# Fitting a minibinder to a KOW domain-containing protein

The covered surface of the target, a KOW domain-containing protein from Gammaproteobacteria, spans several strands, adjoining loops and a short helix, mixing hydrophobic and polar side chains. A 79-residue minibinder lays its first and fourth helices across it.

Target: MEKEFYEGNRSKTMPFVINDTVEITFGPAEGKLAVVISIDPNELSMSYLVEQGDGSGDLVIEAKHLKLI

Starting binder: SRAFLKYMRKRAEYIVGQLGGEDGERLMELVSLVEAAETKEELEALLPEVRAAAEATDSELYRVVFRALARNVRRLIAQ

The two are predicted to dock like this:
């Protein structure tokens, strides 16, 4: 439920929540810091929209490629 | 519609506990001002201050958090 995401209530099926600070651990953005801003609307594999801290824009990243900081 | 501000504060407090400094003081000040804002005009006035703080910090982690706060302010304005 979106409510749990916005309230910061993690679960087995939603390991990240709004405003989590994360490191991207795979792909062309590997090593970049970002903030979780929404659940991916096409959530097929626990994916999240994140905003990169360097201002280069938003990315959709799978949960397995994010690490909470 | 303001639930994400509670978690925003928790995240900010965690980061300030790790890094401290003038950026931490500014972050907590801005978080408090956003929480206290009651009008769209107040929020619109805060947005450039949050963005300026994001640009001013030398810390990548503080920059991420300031940008998150700016996005939260934009969400409140859009409501």
């Amino acid at each position: 439920m979106e409510k749990e995401f916005y309230e910061g209530n993690r679960s087995k099926t939603m390991p990240f929540v709004i405003n989590d600070t994360v490191e991207i651990t795979f792909g062309p953005a590997e090593g970049k810091l970002a903030v979780v801003i929404s659940i991916d609307p096409n959530e097929l594999s626990m994916s999240y929209l994140v905003e990169q801290g360097d201002g280069s824009g938003d990315l959709v990243i799978e949960a397995k490629h994010l690490k909470l900081i | 519609s303001r639930a994400f501000l509670k978690y925003m504060r928790k995240r900010a407090e965690y980061i300030v506990g790790q890094l401290g400094g003038e950026d931490g003081e500014r972050l907590m000040e801005l978080v408090s001002l956003v929480e206290a804002a009651e009008t769209k005009e107040e929020l619109e006035a805060l947005l450039p201050e949050v963005r300026a703080a994001a640009e001013a910090t030398d810390s990548e982690l503080y920059r991420v958090v300031f940008r998150a706060l700016a996005r939260n302010v934009r969400r409140l304005i859009a409501q």

Every structure and binding effect here comes from computation, not experiment. Each mutant is built on and compared with the running best, initially the starting binder.

## M8I+R71N

What verdict would you give M8I+R71N?

Result: Unfavourable; predicted binding goes down. Binder Met8 originally rests against target Asn19, while binder Arg71 lies on target Ile37 and forms salt bridges with Glu51 and Asp58. Short, neutral asparagine cannot replace those bridges, a plausible cost, though the mutant has no reliable pose.

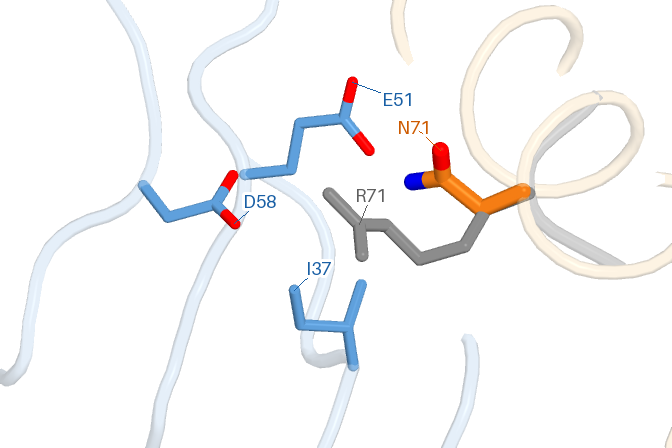
R71N, overlaid on the earlier pose, with the old side chain gray, the new orange, and target Ile37, Glu51 and Asp58 blue. Only one of the repeated predictions is pictured each time, with dashes for its possible hydrogen bonds; the text counts only contacts that most of the models share.

## R71E+N72K

In which direction, if any, does R71E+N72K move binding?

Result: Downward; modelled binding deteriorates. The new contacts are uncertain, but glutamate at binder position 71 may repel target Glu51 and Asp58. Lysine also replaces binder Asn72, which hydrogen-bonds to target Asn19.

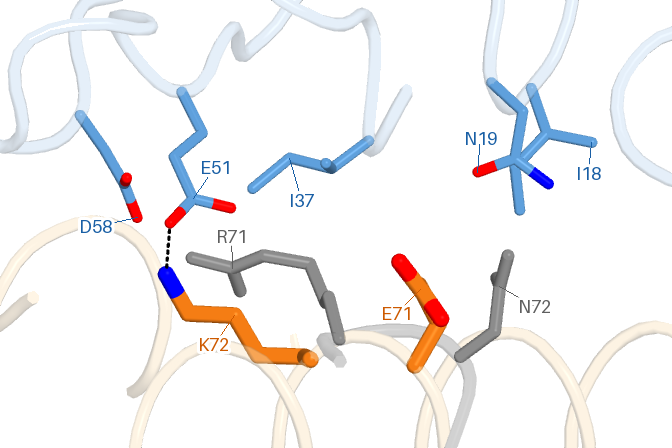
R71E+N72K beside target Asn19, Glu51 and Asp58.

## A68P+R75W

Will A68P+R75W let the binder engage more strongly?

Result: No, less strongly, by prediction. Binder Ala68 originally touches target Val35, and binder Arg75 meets target Ile18 and hydrogen-bonds to the Ile37 backbone. The mutant cannot be placed confidently, but proline probably disturbs the fourth helix.

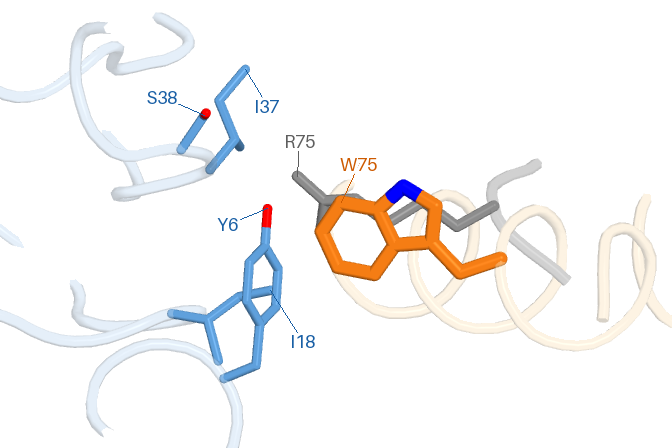
R75W beside target Ile18 and Ile37.

## R11Q+R63K

Does R11Q+R63K bind more tightly or more loosely than the running best?

Result: More loosely, the model suggests. Binder Arg11 contacts target Thr21 and hydrogen-bonds to the Ile69 backbone, whereas binder Arg63 only grazes target Gly53. Glutamine may lack the necessary reach, although no dependable pose confirms this.

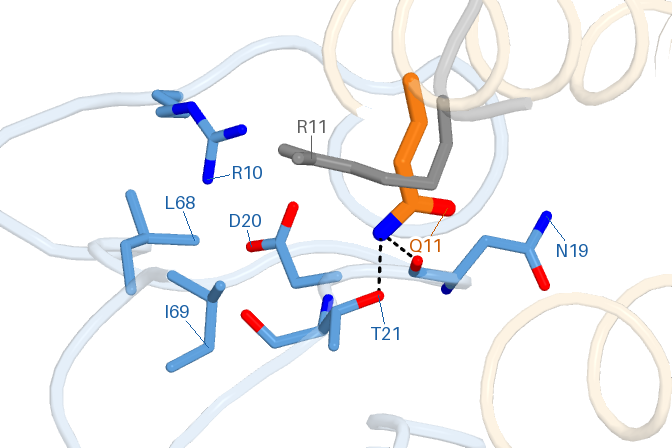
R11Q beside target Arg10, Thr21 and Ile69.

## R63Q+R71K

Is the binder improved by R63Q+R71K?

Result: It appears not; computed binding worsens, and the pose is uncertain. Lysine keeps the charge of binder Arg71, so arginine's broad, branched tip may matter beside target Glu51 and Asp58. The peripheral R63Q could also contribute.

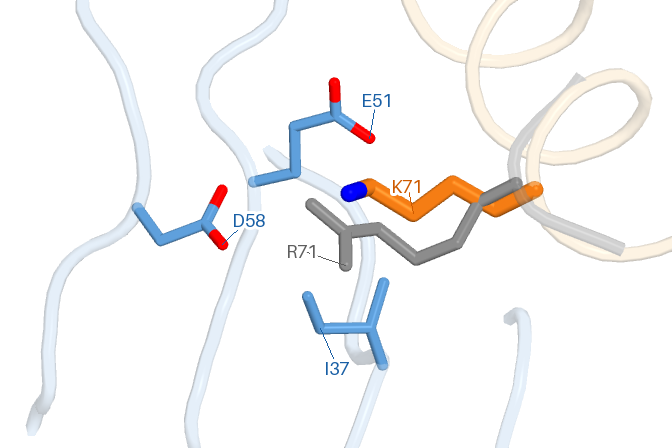
R71K beside target Ile37, Glu51 and Asp58.

## A3Y+L61F

Is A3Y+L61F an upgrade over the running best?

Result: No, it is a predicted downgrade. Binder Ala3 and Leu61 sit against target Glu7 and Leu33, respectively. Aromatic rings may crowd these sites, but the mutant's contacts are unresolved.

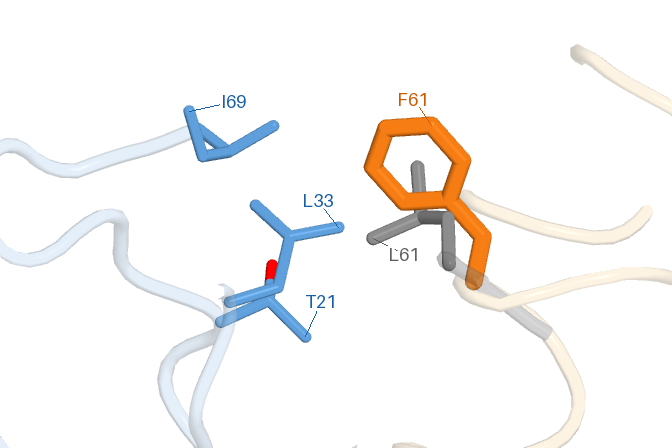
L61F beside target Thr21, Leu33 and Ile69.

## A68V+N72M

What is your verdict on A68V+N72M?

Result: Unfavourable; expected binding falls, with no trustworthy pose. Valine suits helices less well than alanine and adds bulk beside target Val35, while methionine cannot reproduce binder Asn72's hydrogen bond to target Asn19. Either could be responsible.

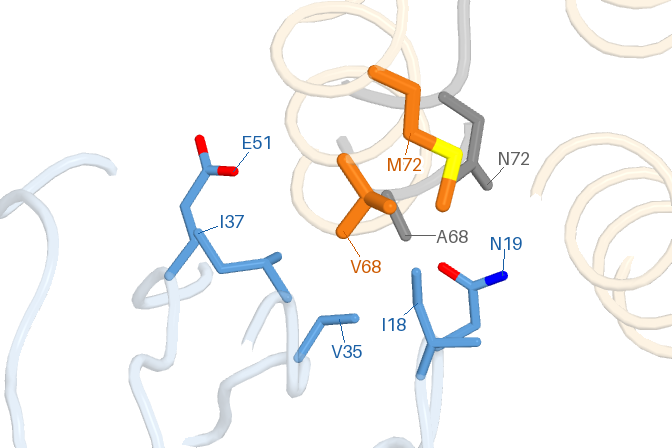
A68V+N72M beside target Asn19 and Val35.

## E60I+N72Y

Which way, if any, does binding shift with E60I+N72Y?

Result: Downward, according to the model. Binder Glu60 lies on target Leu33, a reasonable neighbour for isoleucine. Suspicion therefore falls on bulky tyrosine replacing the amide facing target Asn19, though neither substitution is isolated and the pose is unclear.

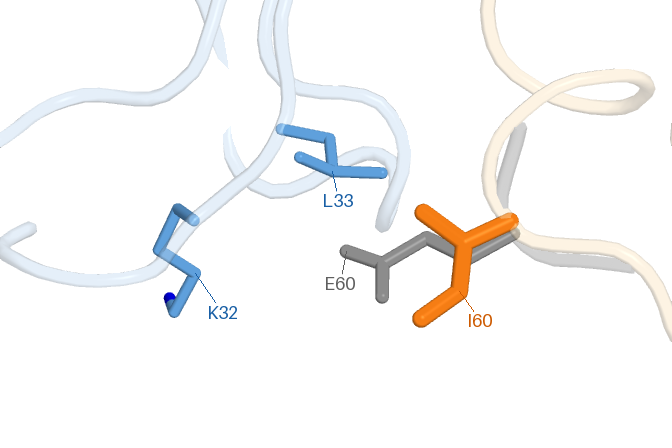
E60I, overlaid on the earlier pose, beside target Lys32 and Leu33.

## A68F+R74H

Will A68F+R74H strengthen engagement with the target?

Result: No, predicted engagement weakens. Binder Arg74 only brushes target Glu51, while binder Ala68 sits directly on target Val35. Phenylalanine may be too large there, an inference without a reliable mutant structure.

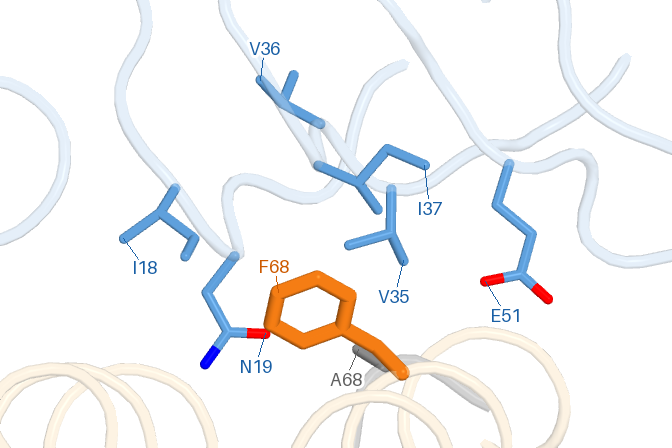
A68F beside target Asn19, Val35 and Ile37.

## R74H+R75W

Is binding tighter or looser with R74H+R75W?

Result: Neither; it is predicted to be about the same. Binder His74 makes no lasting target contact. Binder Trp75 packs against target Ile18 and Ile37, perhaps offsetting the lost backbone hydrogen bond, and binder Arg11 gains a hydrogen bond to target Thr21. This tolerance suggests that A68P and A68F drive the earlier losses. The starting binder remains the running best.

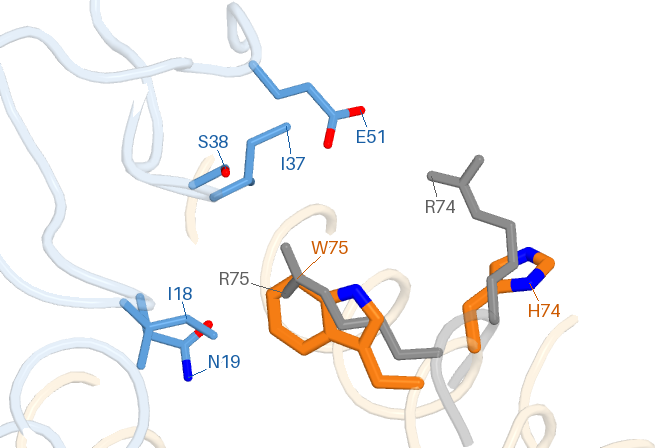
R74H+R75W beside target Ile18, Ile37 and Glu51.

## R11E+R71M

Does R11E+R71M improve the binder?

Result: Apparently not; modelled binding worsens and the placement is uncertain. Glutamate might relieve repulsion between binder Arg11 and target Arg10, but it cannot donate arginine's hydrogen bond to the target backbone. Methionine also forfeits binder Arg71's salt bridges.

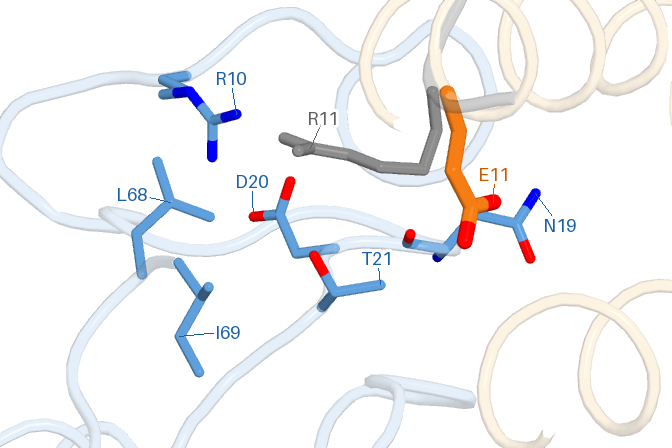
R11E, overlaid on the earlier pose, beside target Arg10, Asp20 and Ile69.

## M8L+R67E

Does M8L+R67E count as an upgrade?

Result: No, it is a computed downgrade, without a settled pose. Binder Arg67 hydrogen-bonds to the backbone of target Gly53, and glutamate may lose that bond while repelling target Asp54. Leucine could also alter packing against target Asn19.

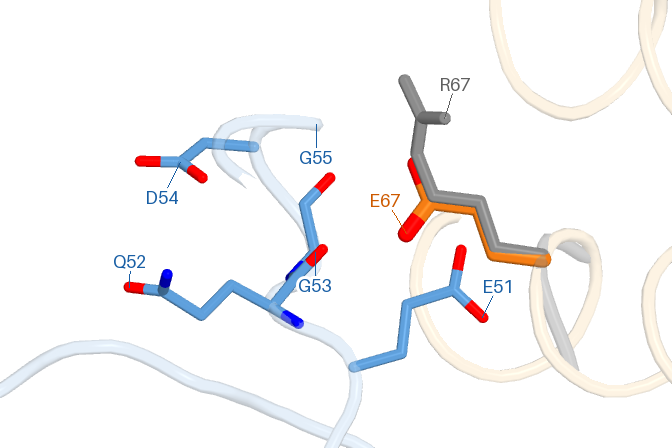
R67E, overlaid on the earlier pose, beside target Gly53 and Asp54.

## Q18K+A68N

What verdict does Q18K+A68N deserve?

Result: Favourable; predicted binding goes up. Binder Asn68 keeps alanine's contact with target Val35 and adds a hydrogen bond to Asn19. Binder Lys18 merely skims target Ile69, where glutamine has no stable contact, so the compact amide at 68 seems the likelier contributor, though it is not tested alone.

Elsewhere, binder Arg11 gains a hydrogen bond to target Thr21, and binder Val64 reaches target Gly53. Target Asn19 loses its backbone hydrogen bond with binder Phe4 and its packing with binder Tyr7 and Met8. This mutant becomes the running best.

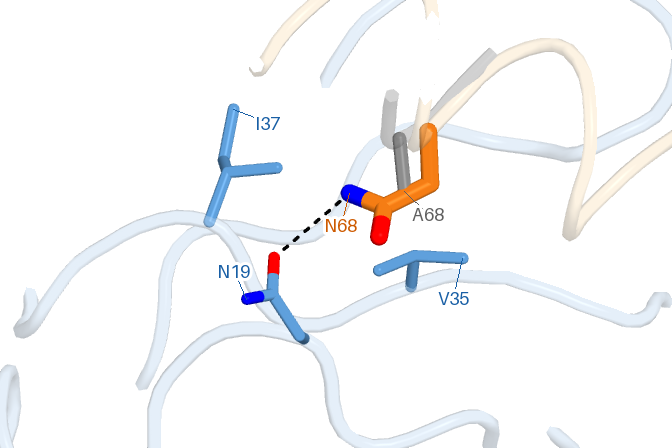
A68N beside target Asn19, Val35 and Ile37.

## Y7L+M8F

In which direction, if any, does Y7L+M8F change binding?

Result: Upward; modelled binding improves greatly. Binder Tyr7 contacts target Gly8, Val17 and Ile18 and hydrogen-bonds to Arg10 and Asp20, whereas its replacement simply leans on target Glu7 and Gly8. Binder Phe8 packs against target Asn19, which methionine now scarcely reaches.

Binder Phe4 regains its backbone hydrogen bond to target Asn19, and binder Ala3 and Arg11 pick up contacts with target Glu7 and Leu68, respectively. Moving the aromatic bulk along one position may seat the helix better, but the credit belongs to the pair. Both substitutions join the running best.

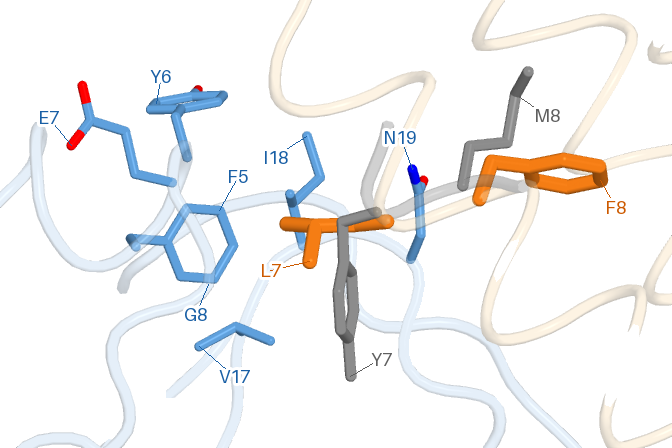
Y7L+M8F beside target Glu7, Gly8 and Asn19.

## A3L+L61I

Will A3L+L61I make the binder engage more strongly?

Result: No, far less strongly, by prediction. Binder Leu3 still touches target Glu7, but binder Ile61 loses target Leu33 while keeping Ile69. Binder Arg75 also loses its hydrogen bond to the target Ile37 backbone. The helix may shift, although these changes do not fully explain so large a drop.

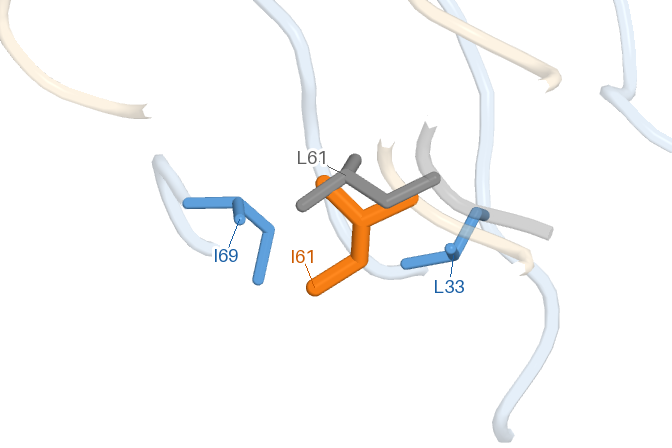
L61I beside target Leu33 and Ile69.

## L7I+L61I

Does L7I+L61I hold the target more tightly or more loosely?

Result: More loosely, in the model. Binder Ile7 keeps target Glu7 and Gly8 and adds Ile18, and binder Arg11 gains a salt bridge with target Asp20. However, binder Ile61 retains target Leu33 and loses Ile69. In both L61I mutants, isoleucine fails to span the residues that leucine bridges, perhaps because it branches nearer the backbone.

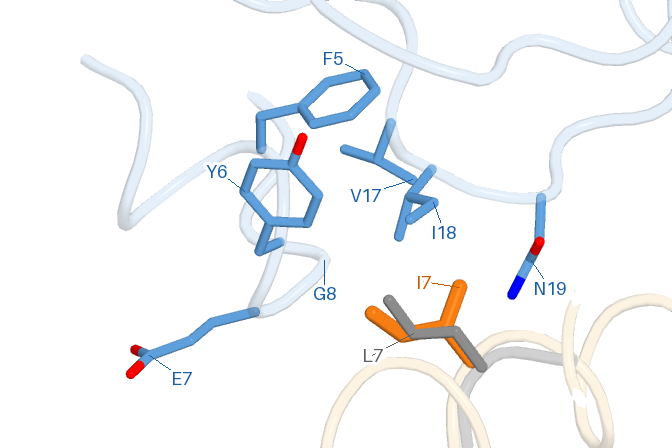
L7I beside target Glu7, Gly8 and Ile18.

## What this target wants

The best design carries Y7L+M8F+Q18K+A68N and is predicted to bind far better than the start, with a confidently modelled interface.

Final binder: SRAFLKLFRKRAEYIVGKLGGEDGERLMELVSLVEAAETKEELEALLPEVRAAAEATDSELYRVVFRNLARNVRRLIAQ

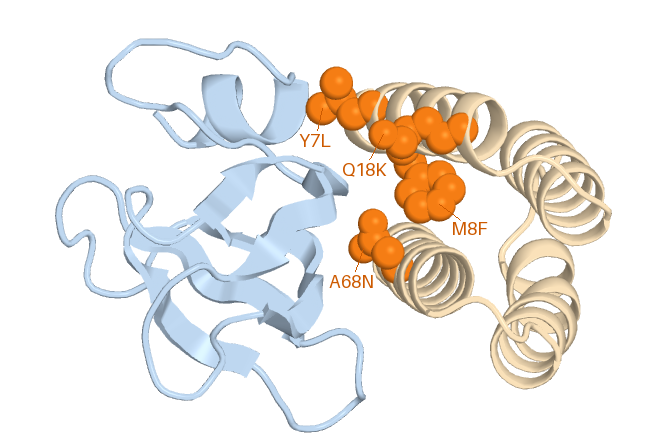
The final complex, with the target pale blue, the binder pale orange and the changed side chains as orange spheres.

The predictions favour surrounding target Asn19 with binder Phe4 and Phe8 from the first helix and hydrogen-bonding Asn68 and Asn72 from the fourth. Leucine at binder position 7 works together with Phe8, and leucine at 61 spans target Leu33 and Ile69, with binder Glu60 and Val64 also covering Leu33.

They also favour keeping binder arginines at 11, facing target Thr21 and the Ile69 backbone; at 67, facing the target Gly53 backbone; and at 71, pairing with target Glu51. Binder positions 74 and 75 appear more tolerant.

On the binder, the predictions discourage proline or larger hydrophobic residues at 68, isoleucine or phenylalanine at 61, extra bulk at 3, and replacing Arg71 or Asn72. Each caution is inferred from paired substitutions.